The chemical problem at this site on a DUF3077 domain-containing protein from Pseudomonas was how to cover a largely nonpolar helical surface while accommodating the polar side chains scattered across it and a proline-rich loop alongside. The starting design was a three-helix minibinder of 94 residues. All structures and outcomes described here came from computation, and none was measured in an experiment.

Target sequence: MSKIVPDPPYPVFVAHEDLSFEDAIASISSLLRCAATTATETAEGLEGSQRDMACSTAHLIDMARTLADRALDCLQPKPTNTP

Starting binder: MTRDEVLDALAAAAERAERSAFRLLEGLLRRSPSRSREARRAISLLAIILAILHSARYLAEILSNPSDSSEEIEREYVRRYARMMERLARRARQ

Folding the sequences together gives this model.
């Protein structure tokens, strides 16, 4: 099989009738964390305006991750039962 | 803040990040005809970033449109990603 171009990635999970909003948001946060780290690493190998654009990209990704994390904080189940 | 507002904000933020990464990648492909090791590494990493951001956008769309079939959403995701990668491949050849 001569696959010169890799197949595109698929979403972390496939939609299901009982799709968990919390699990999907956690998956998005995890993906964005990986992307932000990768963008920061990309900037380290660049200079000038290209480095600035990579840093800006990392910042934009981190803003998206922050939104996902804040949604998770609002949706997380409480660790204790009602007394 | 509502679920829909969070999902819209998240999709928009991921789209902005994706657009920024795409423009940088295009710039690297145009300005570096005999690409240095650093440029080749950056190109590879940016392709990974684009794939991740594209996935995050479509996860957010799945959550926003639960009545849509996951198979249809996956097909649209694959088609849009393939078009994006084809555009990048054309840029790499000139």
């Amino acid at each position: 099989m001569s696959k010169i171009v890799p197949d595109p990635p698929y979403p972390v999970f496939v939609a299901h009738e009982d799709l968990s909003f919390e699990d999907a948001i956690a998956s998005i946060s995890s993906l964005l964390r990986c992307a932000a780290t990768t963008a920061t690493e990309t900037a380290e190998g660049l200079e000038g305006s290209q480095r600035d654009m990579a840093c800006s990209t990392a910042h934009l990704i981190d803003m998206a991750r922050t939104l996902a994390d804040r949604a998770l904080d609002c949706l997380q189940p409480k660790p204790t039962n009602t007394p | 803040m509502t679920r829909d507002e969070v999902l819209d904000a998240l999709a928009a933020a991921a789209e902005r990040a994706e657009r920024s990464a795409f423009r940088l990648l295009e710039g690297l492909l145009r300005r570096s005809p005999s690409r240095s090791r650093e440029a080749r590494r950056a190109i590879s990493l940016l392709a990974i970033i684009l794939a991740i951001l594209h996935s995050a956008r479509y996860l957010a769309e799945i959550l926003s449109n639960p009545s849509d079939s996951s198979e249809e959403i996956e097909r649209e995701y694959v088609r849009r990603y393939a078009r994006m990668m084809e555009r990048l491949a054309r840029r790499a050849r000139q």

Each design carried one binder substitution and was compared with the template, the best sequence up to that point.

## Design 1: Arg31 to Tyr

Binder Arg31, in helix 1, grazed target Ser49 and Gln50. Changing it to Tyr made predicted binding no different. The ring only brushed Gln50, suggesting that this position was too peripheral for charge or aromaticity to matter much. Arg31 stayed.

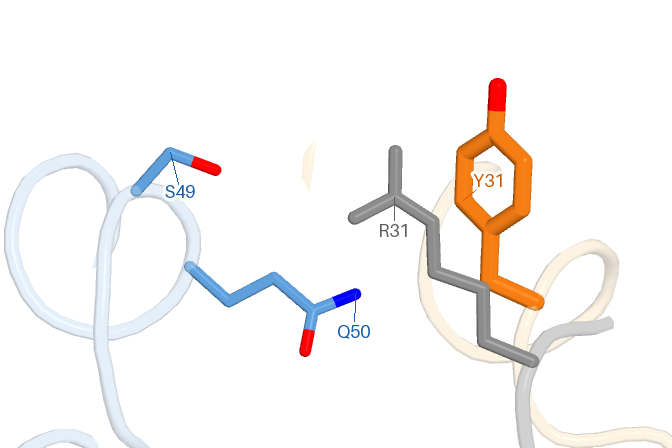
Arg31 to Tyr near target Ser49 and Gln50, with the old side chain gray, the new one orange and target residues blue. Here and below, any dashes link polar atoms that lie close in one sampled model; the description keeps to bonds found in a majority of the models.

## Design 2: Ala60 to Phe

Binder Ala60, in helix 2, lightly touched target Ile28. With Phe in its place, modelled recognition of the target deteriorated. The ring packed against Ile28, but binder Leu10 lost target Ala64 and binder Leu45 lost target Glu41. Its bulk probably disturbed the fit of both helices, and Ala60 was kept.

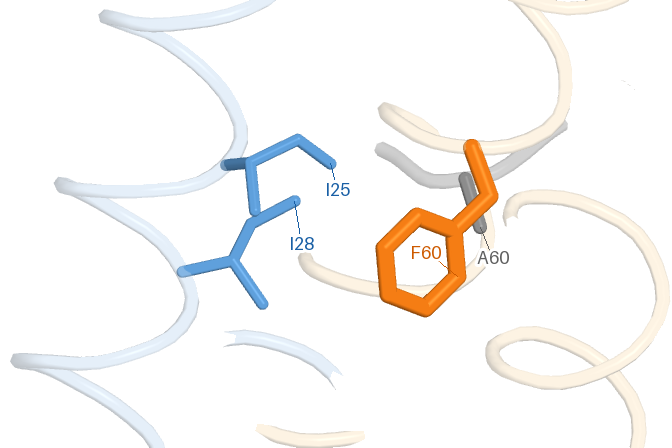
Ala60 to Phe, with target Ile25 and Ile28.

## Design 3: Ala42 to Val

Binder Ala42, in helix 2, rested against target Leu46. The Val substitution severely compromised predicted affinity. Val still met Leu46, but the salt bridge from binder Arg41 to target Glu41 disappeared, as did the contact of binder Leu45 with target Thr42. A branched side chain seemed too large for this close approach, so Ala42 remained.

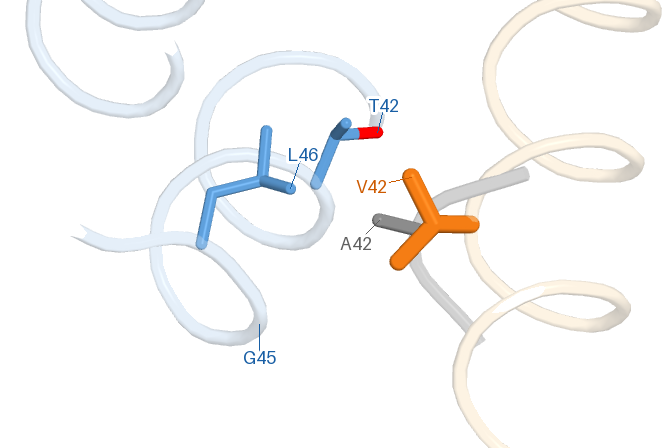
Ala42 to Val, with target Thr42, Gly45 and Leu46.

## Design 4: Leu53 to Met

Binder Leu53, in helix 2, packed against target Ile61. Computed engagement of the target waned in the Met variant. Met reached Leu32 as well as Ile61, and binder Ser20 gained packing with target Thr57, so the contacts did not explain the decline. Ordering a more flexible side chain may have carried a cost. Leu53 was retained.

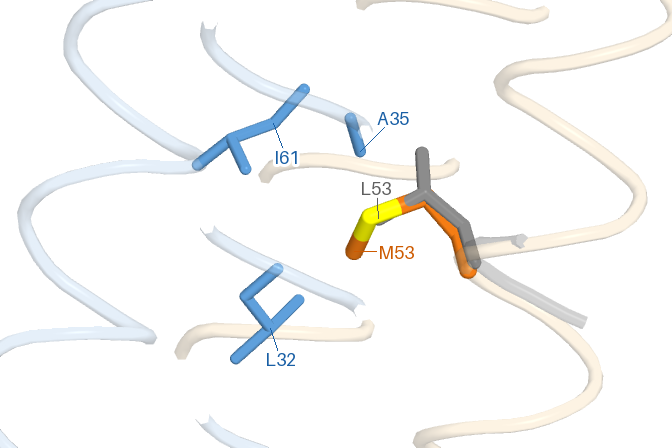
Leu53 to Met, with target Leu32, Ala35 and Ile61.

## Design 5: Leu28 to Ser

Binder Leu28, in helix 1, lay against target Gln50. Judged against the template, Ser conferred greatly diminished binding in the model. It formed a hydrogen bond to Gln50, but a bond competing with water probably could not repay the loss of leucine's nonpolar surface and helix-forming tendency. Leu28 stayed.

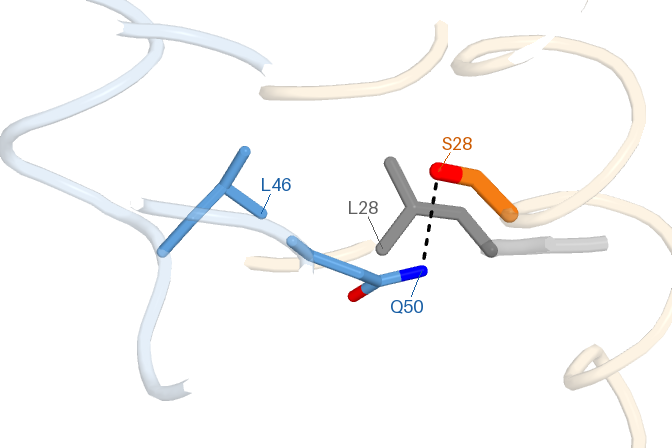
Leu28 to Ser, with target Leu46 and Gln50.

## Design 6: Ala13 to Leu

Binder Ala13, in helix 1, contacted target Ala64. The predicted call for Leu was enhanced binding. The longer side chain kept Ala64 and also reached target Met63, probably burying nonpolar surface that a methyl group had left uncovered. This design became the template.

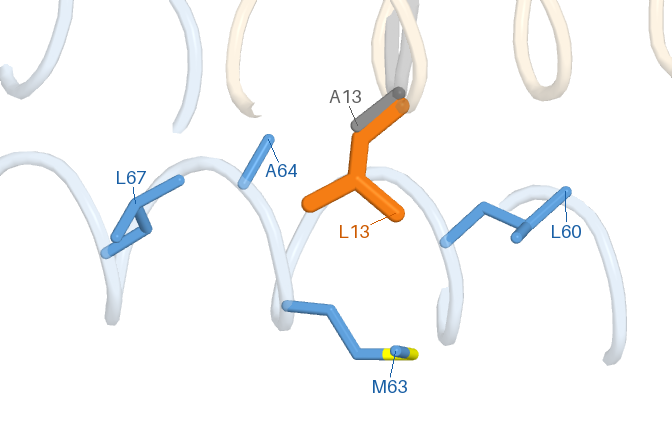
Ala13 to Leu, with target Leu60, Met63, Ala64 and Leu67.

## Design 7: Ala56 to Ile

In the new template, binder Ala56 in helix 2 made only glancing contact with target Ile28, Leu31 and Leu32. Ile made predicted binding stronger. It packed against all three, apparently filling a hydrophobic hollow. Binder Leu10, Tyr58 and Leu59 also gained contacts with target Ile28, Tyr10 and Pro11, respectively. Ile56 was carried forward with Leu13.

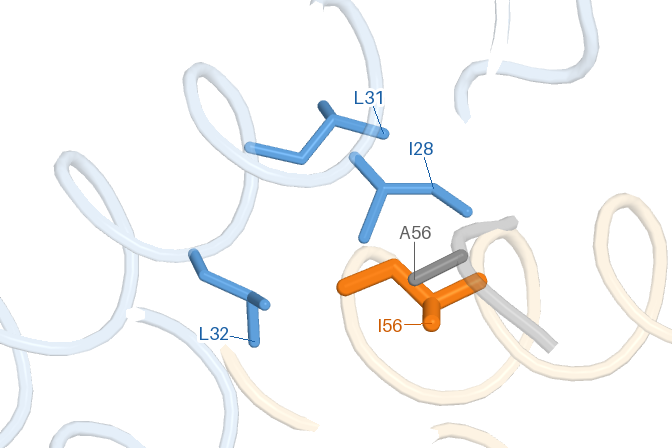
Ala56 to Ile, with target Ile28, Leu31 and Leu32.

## Design 8: Ala14 to Glu

Binder Ala14, in helix 1, had no consistent contact with the target. When it became Glu, modelled recognition deteriorated. Glu found no partner either. Binder Leu59 gained target Phe13, but binder Leu10 lost target Ile28 and Ala68, and binder Ala17 lost target Leu60. The larger, charged residue may have unsettled helix 1 indirectly. Ala14 was kept.

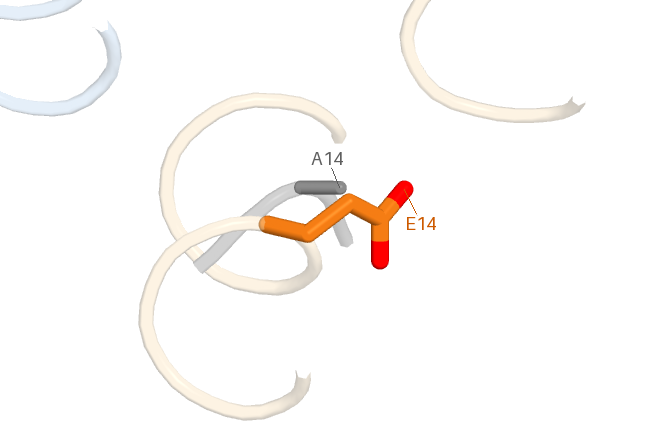
Ala14 to Glu, with no target residue close enough to draw.

## Design 9: Asp68 to Arg

Binder Asp68, in the loop after helix 2, brushed target His16. Substituting Arg spared predicted affinity. Arg made no lasting target contact, and binder Leu59 lost target Pro11. Tolerance of a reversed charge suggested that this position contributed little. The template kept Asp68.

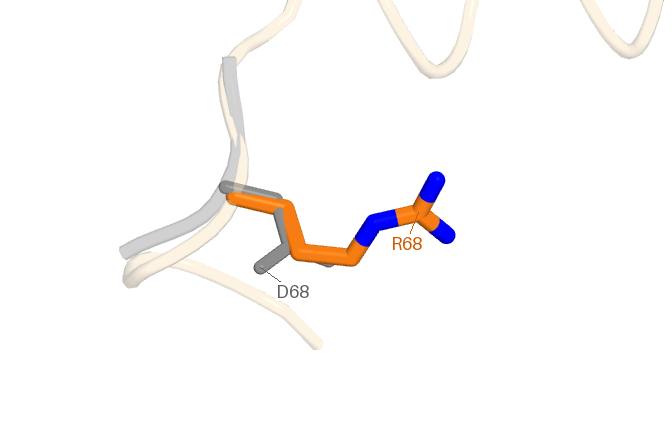
Asp68 to Arg, with no target residue near enough to show.

## Design 10: Ile49 to Val

Binder Ile49, in helix 2, sat against target Thr38 and Ala39. Computed engagement by the Val variant persisted essentially unchanged. Val held both contacts, while a few others came and went elsewhere. The shorter branched side chain evidently sufficed, but offered no reason to replace Ile49.

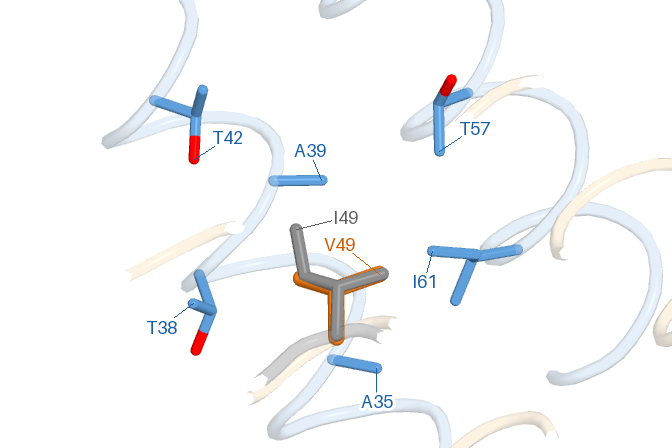
Ile49 to Val, with target residues including Thr38 and Ala39.

## Design 11: Ala9 to Leu

Binder Ala9, in helix 1, just reached target Leu67. Relative to the template, Leu conferred no appreciable change in predicted binding. It packed against Leu67, and binder Leu28 picked up contact with target Gln50. The added surface was perhaps too exposed to count for much, and Ala9 remained.

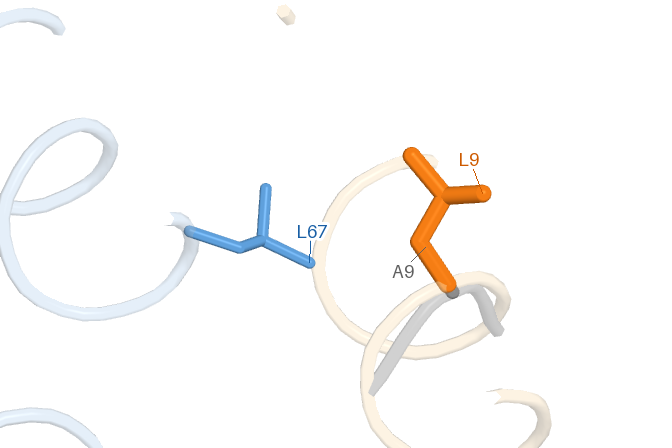
Ala9 to Leu, with target Leu67.

## Design 12: Tyr58 to Phe

Binder Tyr58, in helix 2, leaned on Tyr10 and Pro11 of the target loop. The predicted call for Phe was no real effect on binding. Phe kept Tyr10 but not Pro11, while binder Leu59 gained target Ala24. The hydroxyl appeared dispensable, though Tyr58 was retained.

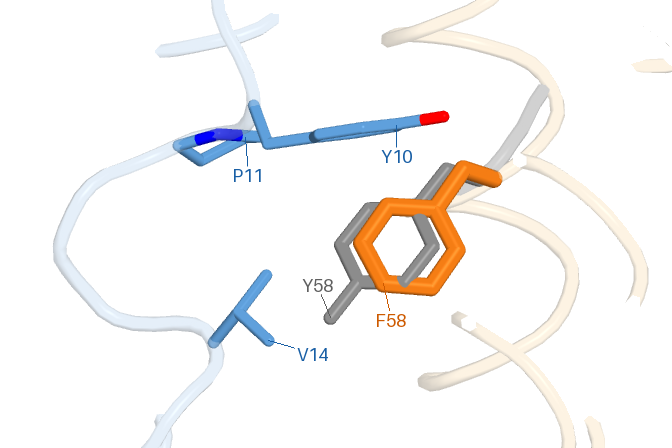
Tyr58 to Phe, with target Tyr10, Pro11 and Val14.

## Design 13: Ser70 to Val

Binder Ser70, in helix 3, grazed target His16. Val left modelled binding about the same. It had no stable target contact, although binder Val78 gained target Tyr10. A nonpolar group apparently had little to bury here, and Ser70 stayed.

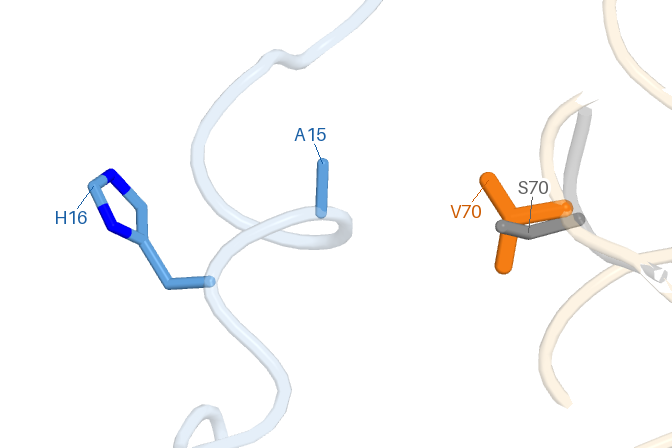
Ser70 to Val, with target Ala15 and His16.

## Design 14: Leu63 to Ile

Binder Leu63, in helix 2, contacted target Leu19 and Ala24. With Ile, predicted recognition continued essentially unaltered. Ile kept both partners and added target Phe21, while binder Leu59 lost target Pro11. This nonpolar patch seemed to accept either isomer, and Leu63 was kept.

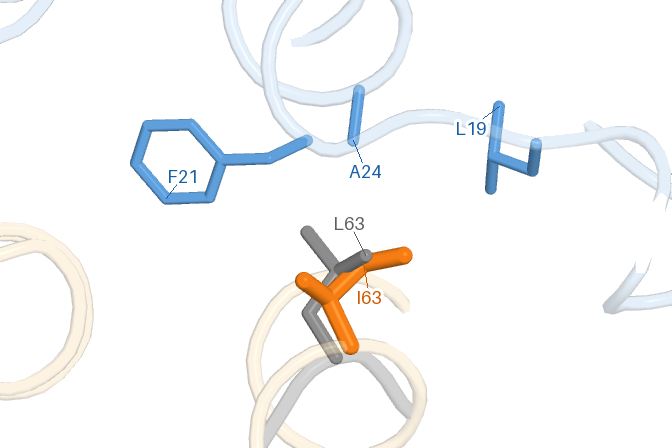
Leu63 to Ile, with target Leu19, Phe21 and Ala24.

## Design 15: Ser70 to Asn

Binder Ser70, with its light touch on target His16, was next changed to Asn. The substitution left computed affinity intact. Like Val, Asn made no persistent target contact, and a few distant contacts shifted. Similar results for polar and nonpolar residues suggested a position outside the working interface. Ser70 again remained.

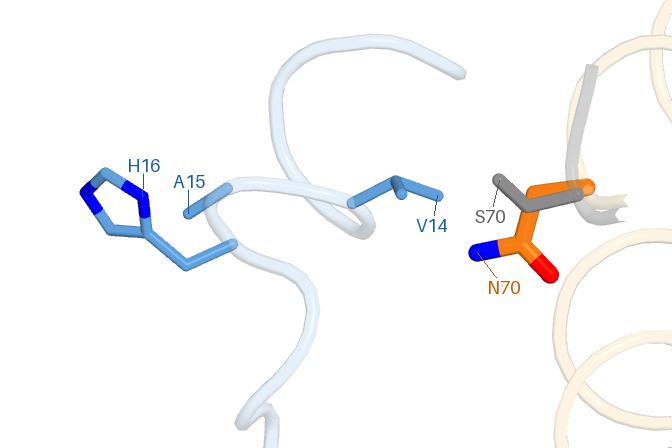
Ser70 to Asn, with target Val14, Ala15 and His16.

## Design 16: Ile56 to Arg

Binder Ile56 nestled among target Ile28, Leu31 and Leu32. Predicted engagement by the Arg variant waned sharply. Arg held no steady contact and the binder shifted position. Although binder Leu59 gained target Ala24, binder Leu10, Ala42 and Leu45 lost target Ile28, Leu46 and Glu41, respectively. A hollow that accepted Ala and favored Ile probably could not house a long, charged side chain. Ile56 stayed.

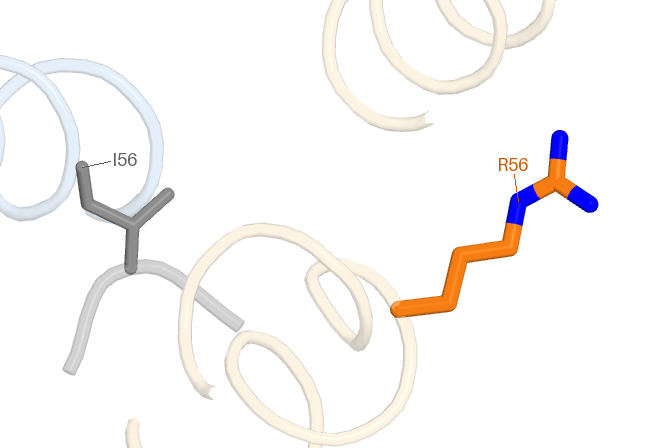
Ile56 to Arg, with the old binder overlaid on the new pose and no target residue close enough to draw.

## Design 17: Ala21 to Ser

Binder Ala21, in helix 1, lay at the edge of contact with target Thr57. Against the template, Ser conferred no clear change in modelled binding. It too only skimmed Thr57, and binder Leu59 exchanged target Pro11 for Phe13. The hydroxyl seemed to add nothing useful, so Ala21 was retained.

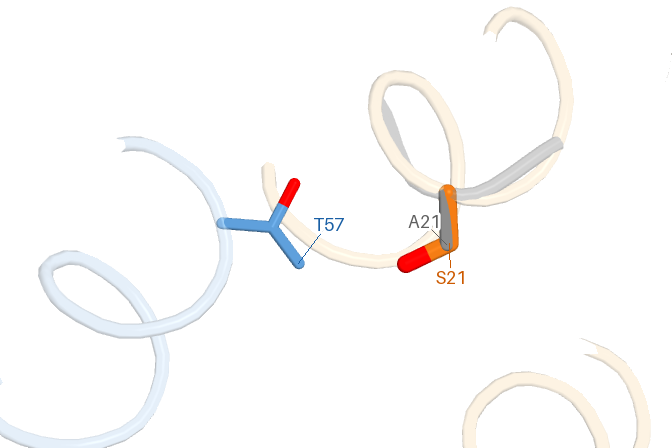
Ala21 to Ser, with target Thr57.

## The resulting binder

The best design combined Ala13 to Leu with Ala56 to Ile. It was predicted to bind far better than the starting design, with a confidently modelled interface.

Final binder: MTRDEVLDALAALAERAERSAFRLLEGLLRRSPSRSREARRAISLLAIILAILHSIRYLAEILSNPSDSSEEIEREYVRRYARMMERLARRARQ

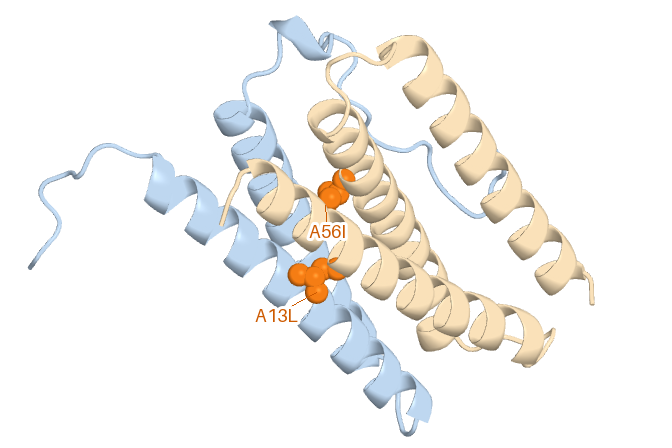
The whole final complex, with the target pale blue, the binder pale orange and the substituted side chains, Leu13 and Ile56, as orange spheres.

## What the predictions favored

The predictions favored aliphatic side chains sized to the available space: Ile at binder position 56, against target Ile28, Leu31 and Leu32, and Leu at 13, against target Met63 and Ala64. They also preferred Leu to Ser at binder position 28 and Leu to Met at 53. Binder position 49 accepted Ile or Val, 63 accepted Leu or Ile, and 58 accepted Tyr or Phe beside the target loop.

Binder Leu10, Leu24, Leu45 and Tyr81 supplied further packing. Binder Ser20 hydrogen-bonded to target Thr57, and binder Arg41 formed a salt bridge with target Glu41. None of these positions was varied, so their importance was inferred from the structure alone.

The predictions argued against charge at binder position 56 and against replacing the small alanines at 42, 60 and 14 with Val, Phe and Glu, respectively. The substitutions tried at binder positions 9, 21, 31, 68 and 70 mattered little. An added contact was no guarantee of better predicted binding, and the gains came where a larger hydrophobic side chain fitted without displacing the surrounding contacts.